# Substitutions in an antibody Fv against a YlxR domain-containing protein

The target is a YlxR domain-containing protein, or possibly one domain of it: MKKRKIPMRKDLLTDTMQPKKELVRIVIDKEKNVSVDPTGKKAGRGAYVSLDPTKIKVAKEKHILDRSLGAKVPDGFYDELYSYVDHQKARKELFGDK

The starting Fv, with its heavy chain (HC) and light chain (LC) each numbered sequentially: VH: QVQLQESGPGLVKPSETLSLTCTVSGGSISDGDYSWGWIRQPPGKGLEWIGSILATGSTLYNPSLKSRVTISVDTSKNQFSLKMNSMTAADTAVYYCARVRLADLDSDDPNDTDYLDYWGQGTLVTVSS VL: QSALTQPPSVSGAPGQRVAISCTGSSANNDVLGGVHWYQQLPRTAPKLLIYGSNKRPSGVPDRFSGSQSGTSASLVITGLQPEDEADYFCQSYESFDMPIVFGTGTKVTVL

Structure prediction before any mutation:
């Protein structure tokens, strides 16, 4: 068993620390543009969510990303995030993490 | 240096609304690394967080006070404000505004949570007939 | 709501070591998130003393230190000085809806 430290991030949907590789990074840049960051390499302030589409809908209603990113996040982005997370969850269930 | 200064009346009659304003200088209220908080301290007692606001207007309130608290922000004046309805003698306290440094969510440190890095000097609010 | 428990008072002579505990509830499923400490000198506003359980802001003397283990955190003052006579409050995270919860406060008396 490897003893390397696994990078951990707070999952905003569960309020718990989770392995970074299990999470989706959302980033806000200096110009206040919010986007999904699949590689984790986009510059800016990040926040992390698990692959749970149902909880993304709750996050939209409660504006959880707005508080966490310190900026207004458009409703359209929450809808885009829902679609992305739903698709990534389905792909992971069908093919595994490849 | 960021500085915060409370202003407002020091005396409020029972059942009336408290209204306080905090003026931020030496920094921008719109900095997305921070939110802006109100805290109170009854005489001889501890500290109680009332609520916080982002420059975008998004608020978060202590659940025990939520029904009678409104926090607002005016970014053009670099100010944020507290309104608290239905004041009673139990609400007599020193009221502080403060800057809340938001947790760095790119950190894997579970100890990176919100804290209050700059405080105003406080204003005593007395509720008396 | 939930308060973090601190001793009401501690005392020490100049030059001595005092420790202040801050104890959370395990009912939250958390080992205290970050524990932050504030010093409140008489008739003044609180001032940030320790953040992230063990980090000192610029200008805070190294005789102040913080640590955390389990559901408990500690503030230690070594080389106690008369100007350290103050109230000390811990603060931690409870939940997304309650990110700022203060301890009950500890009065430090210098004998």
């Amino acid at each position: 068993m490897k003893k390397r430290k696994i990078p951990m991030r707070k999952d905003l949907l569960t309020d718990t620390m989770q392995p970074k590789k299990e999470l989706v990074r959302i980033v806000i840049d200096k110009e206040k543009n919010v986007s999904v960051d699949p590689t984790g390499k986009k510059a800016g302030r990040g926040a992390y969510v698990s692959l749970d589409p149902t909880k993304i809908k709750v996050a939209k209603e409660k504006h959880i990303l707005d508080r966490s990113l310190g900026a207004k996040v458009p409703d359209g982005f929450y809808d885009e995030l829902y679609s992305y997370v739903d698709h990534q969850k389905a792909r992971k269930e069908l093919f595994g993490d490849k | 240096q960021v500085q915060l200064q409370e202003s407002g009346p020091g005396l409020v009659k029972p059942s009336e609304t408290l209204s306080l304003t905090c003026t931020v200088s030496g920094g921008s209220i719109s900095d997305g690394d921070y939110s802006w908080g109100w805290i109170r301290q009854p005489p001889g007692k501890g500290l109680e967080w009332i609520g916080s606001i982002l420059a975008t207007g998004s608020t978060l309130y202590n659940p025990s006070l939520k029904s009678r608290v409104t926090i607002s922000v005016d970014t053009s004046k670099n100010q944020f404000s507290l309104k608290m309805n239905s004041m009673t003698a139990a609400d007599t306290a020193v009221y502080y505004c403060a800057r809340v440094r938001l947790a760095d969510l790119d950190s894997d440190d579970p100890n990176d949570t919100d804290y209050l890095d700059y405080w105003g000097q406080g204003t005593l609010v007395t509720v008396s007939s | 709501q939930s308060a973090l428990t601190q001793p009401p008072s501690v005392s020490g002579a100049p030059g001595q070591r005092v420790a202040i505990s801050c104890t959370g509830s395990s009912a939250n499923n958390d080992v205290l998130g970050g524990v932050h400490w504030y010093q409140q000198l008489p008739r003044t506003a609180p001032k940030l003393l320790i953040y992230g359980s063990n980090k000192r802001p610029s200008g805070v003397p190294d005789r102040f230190s913080g640590s955390q283990s389990g559901t408990s955190a500690s503030l230690v003052i070594t080389g106690l000085q008369p100007e350290d006579e103050a109230d000390y409050f811990c603060q931690s995270y409870e939940s997304f809806d309650m990110p700022i919860v203060f301890g009950t406060g500890t009065k430090v008396t210098v004998l």

All structures and binding changes here are computed predictions, unconfirmed by measurement.

## HC S30N/D106Y

The predicted affinity of HC S30N/D106Y comes out behind that of the parent sequence, the best design so far. HC Ser30, in CDR-H1, has no stable target contact. HC Asp106, in CDR-H3, forms a salt bridge with target Arg25 and hydrogen bonds with Arg9, Gly46 and Tyr48. The mutant cannot be placed reliably. Losing that carboxylate is the likelier cause, though neither substitution is tested alone.

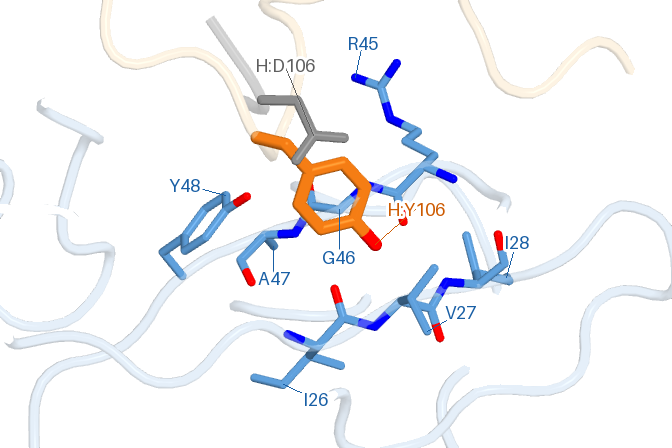
HC D106Y, laid onto the parent's pose near target Arg45, Gly46 and Tyr48, with the old side chain gray, the new one orange and target residues blue. Dashes in these pictures mark polar contacts in a single prediction; a bond that most other predictions lack is treated as absent in the text.

## HC L102Y

The HC L102Y mutant is expected to bind less strongly than the parent sequence. HC Leu102, in CDR-H3, only grazes target Arg45 and Arg67. With tyrosine there, the binding geometry is uncertain, so the contacts cannot explain the loss.

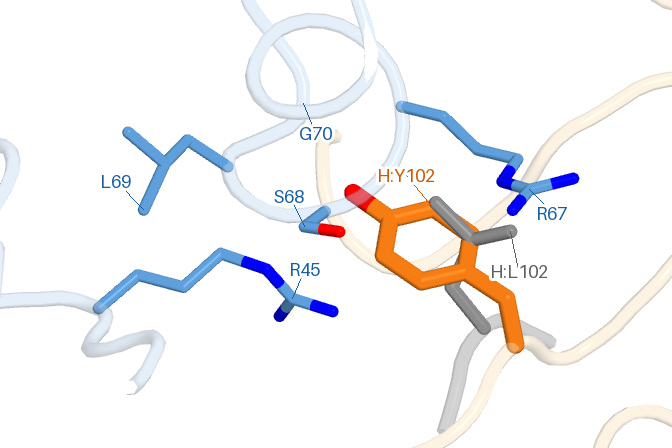
HC L102Y beside target Arg45, Arg67 and Ser68.

## HC L102F

With the parent sequence as the baseline, HC L102F lowers predicted affinity. Again no dependable complex emerges. Phenylalanine lacks tyrosine's hydroxyl, so the bulky, rigid ring they share is the more likely problem.

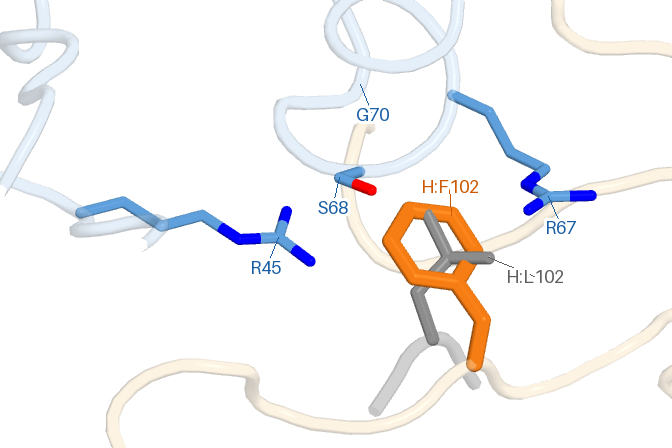
HC L102F beside target Arg45, Arg67 and Gly70.

## HC L105F

With HC L105F in place, the binder is modelled to bind far better, and this mutant becomes the parent sequence. HC Leu105, in CDR-H3, rests against target Leu12, Ala47 and Ser68. Phenylalanine keeps those contacts and adds target Lys10, while HC Leu54 picks up target Asp66. The broader ring probably covers this largely nonpolar patch more fully.

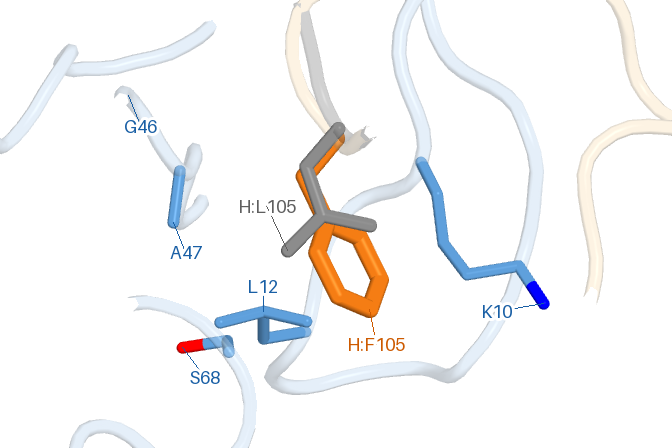
HC L105F among target Lys10, Leu12, Ala47 and Ser68.

## HC S58Y

Against the parent sequence, HC S58Y wins on predicted binding by a wide margin and is carried forward. HC Ser58, in CDR-H2, hardly reaches target Asp66. Tyrosine lies against target His63, Asp66 and Arg67. It seems to bridge a gap that serine leaves open, and a ring with a polar tip suits such a charged surface.

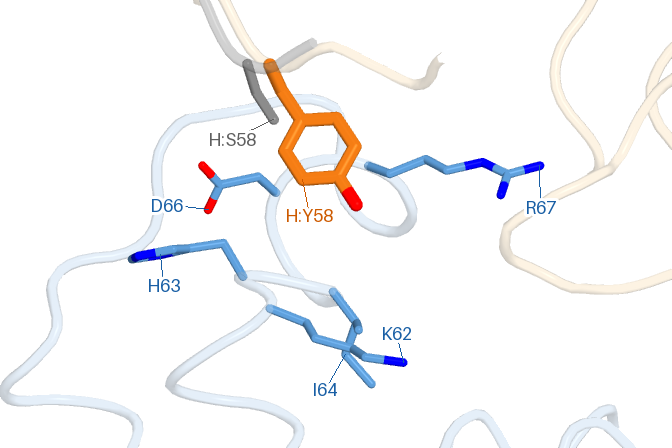
HC S58Y beside target His63, Asp66 and Arg67.

## HC L102F on the HC S58Y/L105F background

Applied to this parent sequence, HC L102F is predicted to be detrimental to binding. This time the complex can be read. Like leucine, the ring skims target Arg45 and Arg67, and it brushes Ser68 and Gly70 too, without settling against any of them. The added bulk appears to earn no useful packing, and leucine stays.

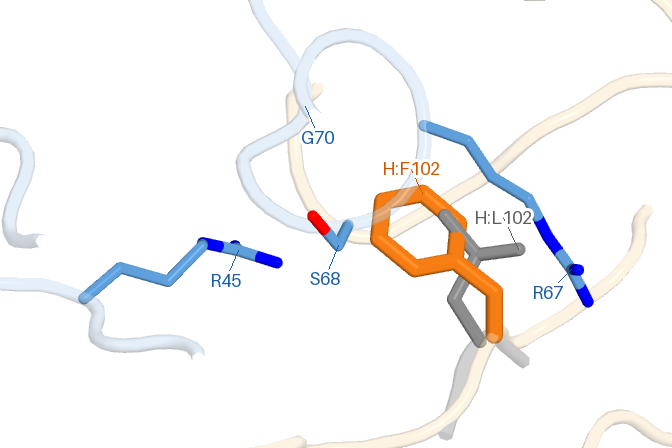
HC L102F near target Arg45, Arg67, Ser68 and Gly70.

## HC S107W/D114W

The computed affinity of HC S107W/D114W falls far behind that of the parent sequence. Both positions are in CDR-H3. HC Trp107, like the serine, makes only glancing contact with target Met8 and Arg9. HC Asp114 forms a salt bridge with target Arg67 in the parent, whereas tryptophan simply leans on that arginine. New contacts, HC Leu54 with target Gly70 and HC Asp108 with target Arg9, do not compensate. The lost charge pair may be responsible, but so may the bulk of either tryptophan.

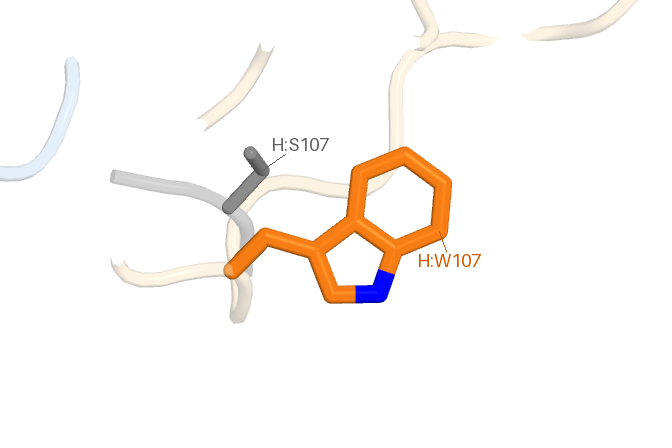
HC S107W, with no target residue close enough to be drawn.

## HC D108I with LC F96D

The HC D108I/LC F96D mutant is expected to bind far less strongly than the parent sequence. In CDR-H3, HC Asp108 pairs with target Lys5 and touches Met8, while isoleucine loses the salt bridge and hardly engages. In CDR-L3, LC Phe96 covers target Ile64 and Arg67. Aspartate gives up that packing and, despite gaining a salt bridge to target Lys10, brings negative charge close to target Asp15. HC Leu60 also loses target Arg67. Repulsion and lost packing plausibly both contribute.

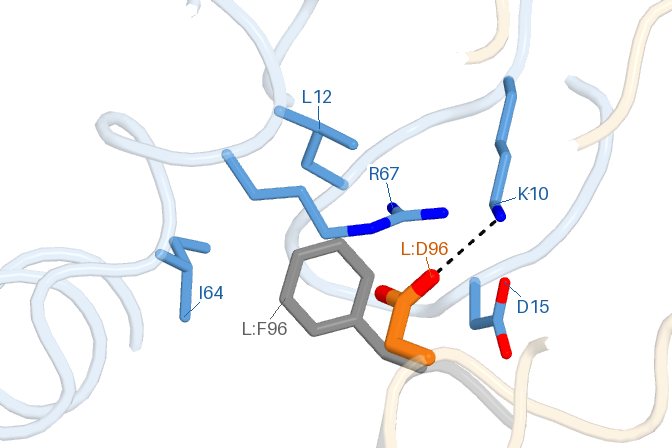
LC F96D among target Lys10, Asp15, Ile64 and Arg67.

## HC P110E with LC D97A

Relative to the parent sequence, HC P110E/LC D97A sharply lowers predicted affinity. HC Pro110, in CDR-H3, sits against target Met17, as does its glutamate replacement. LC Asp97, in CDR-L3, forms a salt bridge with target Lys62 that alanine cannot make. That is the visible loss, although removing proline may also loosen the heavy-chain loop.

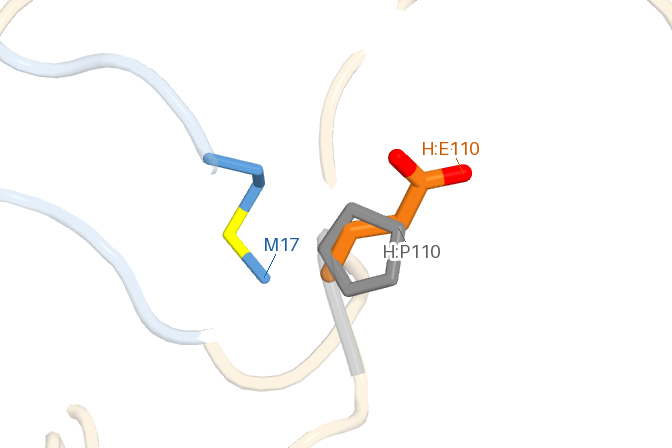
HC P110E beside target Met17.

## HC D33N

With HC D33N in place, the binder is modelled to bind about as well as the parent sequence, which is retained. HC Asp33, in CDR-H1, forms a salt bridge with target Arg45, and the neutral asparagine keeps only faint contact. This charge pair apparently adds little, perhaps because pairing barely repays the cost of shedding water.

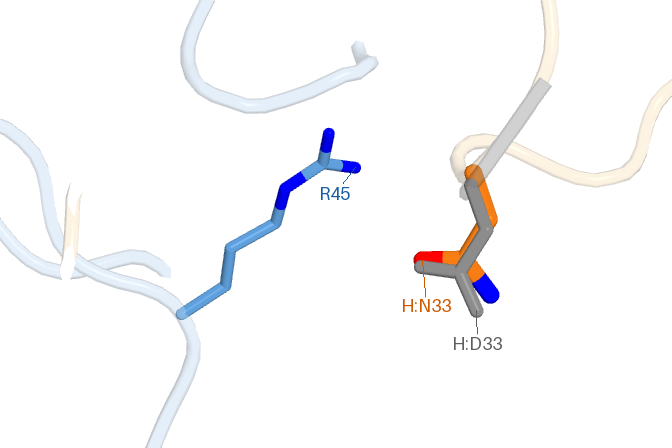
HC D33N beside target Arg45.

## HC A103T/D106W

Against the parent sequence, HC A103T/D106W loses heavily on predicted binding. HC Ala103, in CDR-H3, only brushes target Arg45, and the mutant has no trustworthy placement. Tryptophan cannot reproduce the salt bridge from HC Asp106 to target Arg25 and may crowd that polar site. A cost from the branched threonine cannot be excluded.

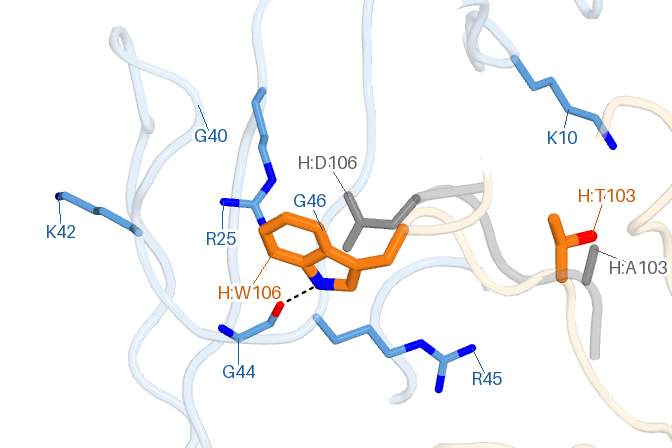
HC A103T/D106W near target Arg25, Arg45 and Gly46.

## HC D108S with LC P99V

Applied to the parent sequence, HC D108S/LC P99V is predicted to be highly detrimental. HC Ser108 trades the salt bridge with target Lys5 for hydrogen bonds to Arg9 and the Met8 backbone. In CDR-L3, LC Pro99 rests on target Arg67, but valine makes no lasting contact.

Neighbours shift too: HC Leu54 moves from target Arg67 to Gly70, HC Phe105 from target Lys10 to Arg67, and the LC Tyr93 hydrogen bond from target Asp15 to Arg67. This suggests that the proline helps organize the interface, though its effect is not isolated.

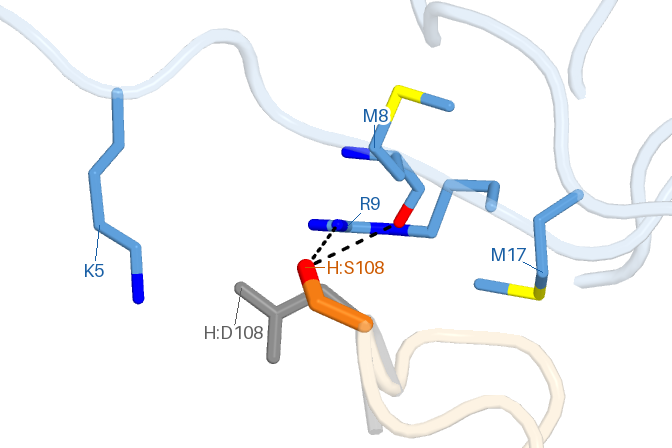
HC D108S near target Lys5, Met8 and Arg9.

## HC D33Y/F105L

The predicted affinity of HC D33Y/F105L comes out behind that of the parent sequence. HC Tyr33 replaces the salt bridge to target Arg45 with packing. HC Leu105 touches the same residues as phenylalanine, including target Lys10, so the ring's earlier advantage probably reflects fuller coverage more than an extra partner.

Elsewhere, HC Asp114 loses its salt bridge to target Arg67, HC Leu54 gains target Gly70, and HC Tyr58 leaves target Asp66 and hydrogen bonds to the Lys62 backbone. Reverting to leucine is the natural suspect, which leaves the value of HC Tyr33 unclear.

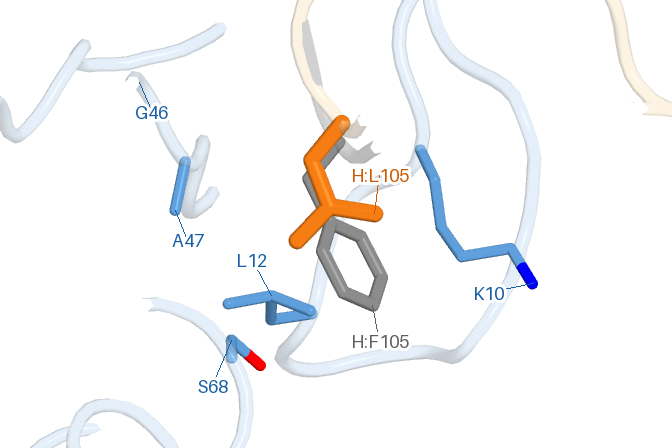
HC F105L among target Lys10, Leu12, Ala47 and Ser68.

## HC L60N/D106T

The HC L60N/D106T mutant is expected to bind much less strongly than the parent sequence. HC Leu60, in CDR-H2, lies against target Arg67, a contact less suited to the polar asparagine. Threonine is small but lacks the charge of HC Asp106. The complex again cannot be modelled with confidence, which hints that position 106 needs the carboxylate itself, though the asparagine may share the blame.

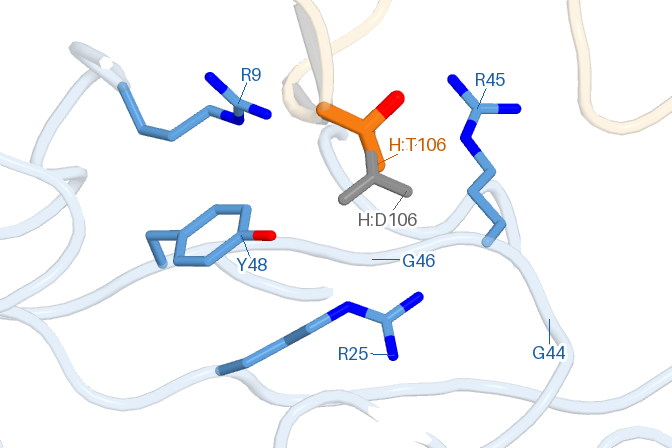
HC D106T near target Arg9, Arg25, Gly46 and Tyr48.

## HC D33F/F105Y

With the parent sequence as the baseline, HC D33F/F105Y raises predicted affinity, and both substitutions are kept. HC Phe33 packs against target Arg45 in place of the salt bridge, and aromatic faces generally pair well with arginine's flat, cationic end. HC Tyr105 preserves the contacts with target Lys10, Leu12, Ala47 and Ser68, with no new hydrogen bond evident. Either substitution, or both, could supply the gain.

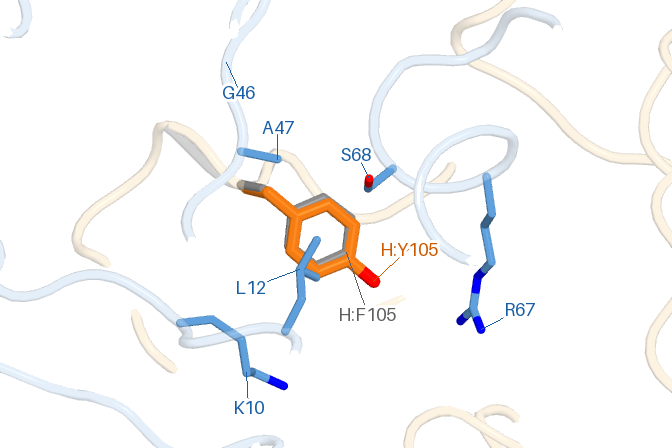
HC F105Y among target Lys10, Leu12, Ala47 and Ser68.

## HC D108Q with LC Y93D

With HC D108Q/LC Y93D in place, the binder is modelled to bind about the same, so the parent sequence stands. In this parent HC Asp108 is only loosely engaged, and glutamine settles against target Arg9. LC Tyr93, in CDR-L3, hydrogen bonds to target Lys10 and Asp15, whereas aspartate loses both bonds and sits near the like-charged Asp15.

HC Thr56 gains a hydrogen bond to target Asp66, and HC Asp106 exchanges its bond to target Tyr48 for a backbone bond to Gly46. Gains may offset losses, but the contacts do not clearly explain the tie.

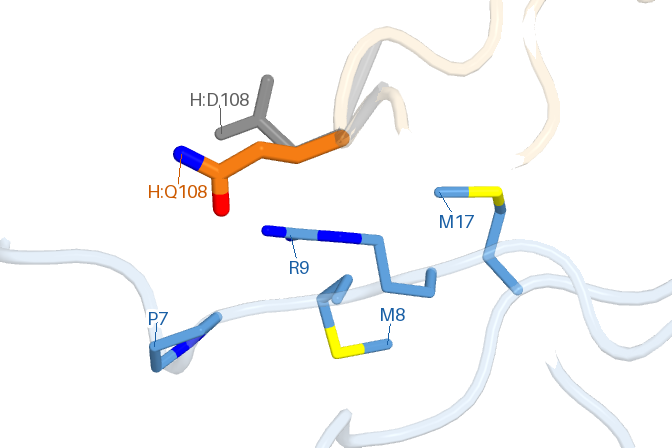
HC D108Q near target Met8, Arg9 and Met17.

## The resulting design

The best design overall carries HC D33F/S58Y/L105Y. It is predicted to bind far better than the starting Fv, with a confidently modelled interface.

Its sequence is: VH: QVQLQESGPGLVKPSETLSLTCTVSGGSISDGFYSWGWIRQPPGKGLEWIGSILATGYTLYNPSLKSRVTISVDTSKNQFSLKMNSMTAADTAVYYCARVRLADYDSDDPNDTDYLDYWGQGTLVTVSS VL: QSALTQPPSVSGAPGQRVAISCTGSSANNDVLGGVHWYQQLPRTAPKLLIYGSNKRPSGVPDRFSGSQSGTSASLVITGLQPEDEADYFCQSYESFDMPIVFGTGTKVTVL

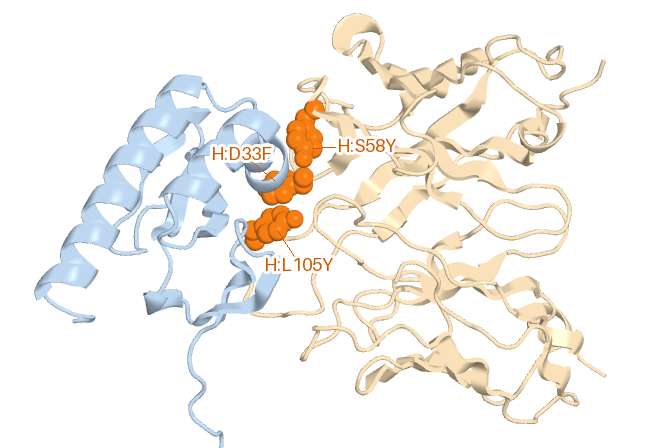
The whole final complex, with the target pale blue, the binder pale orange and side chains that differ from the start as orange spheres.

## What this target wants from a binder

The predictions favor aromatic packing around a conserved set of acidic contacts. The clearest gains come from a ring at HC 105, over target Lys10, Leu12, Ala47 and Ser68, and tyrosine at HC 58, against target His63, Asp66 and Arg67. HC 33 does not appear to need its charge, and phenylalanine against target Arg45 works alongside HC Tyr105.

They also favor keeping HC Asp106 for target Arg25, HC Asp114 for target Arg67 and LC Asp97 for target Lys62. Target Arg67 is a hub for packing as well, met by HC Leu54, HC Leu60, LC Phe96 and LC Pro99, so leucines, a ring and a proline are the safer choices there. The evidence for keeping these residues comes from contacts and paired substitutions, making each assignment an inference.

The predictions disfavor aromatic rings at HC 102 and every mutant that replaces HC Asp106. Trading away the LC Phe96 ring for an acid beside target Asp15 also looks costly, although an acid at LC 93 is tolerated together with HC D108Q. Added bulk is favored where it finds a target surface to lie against.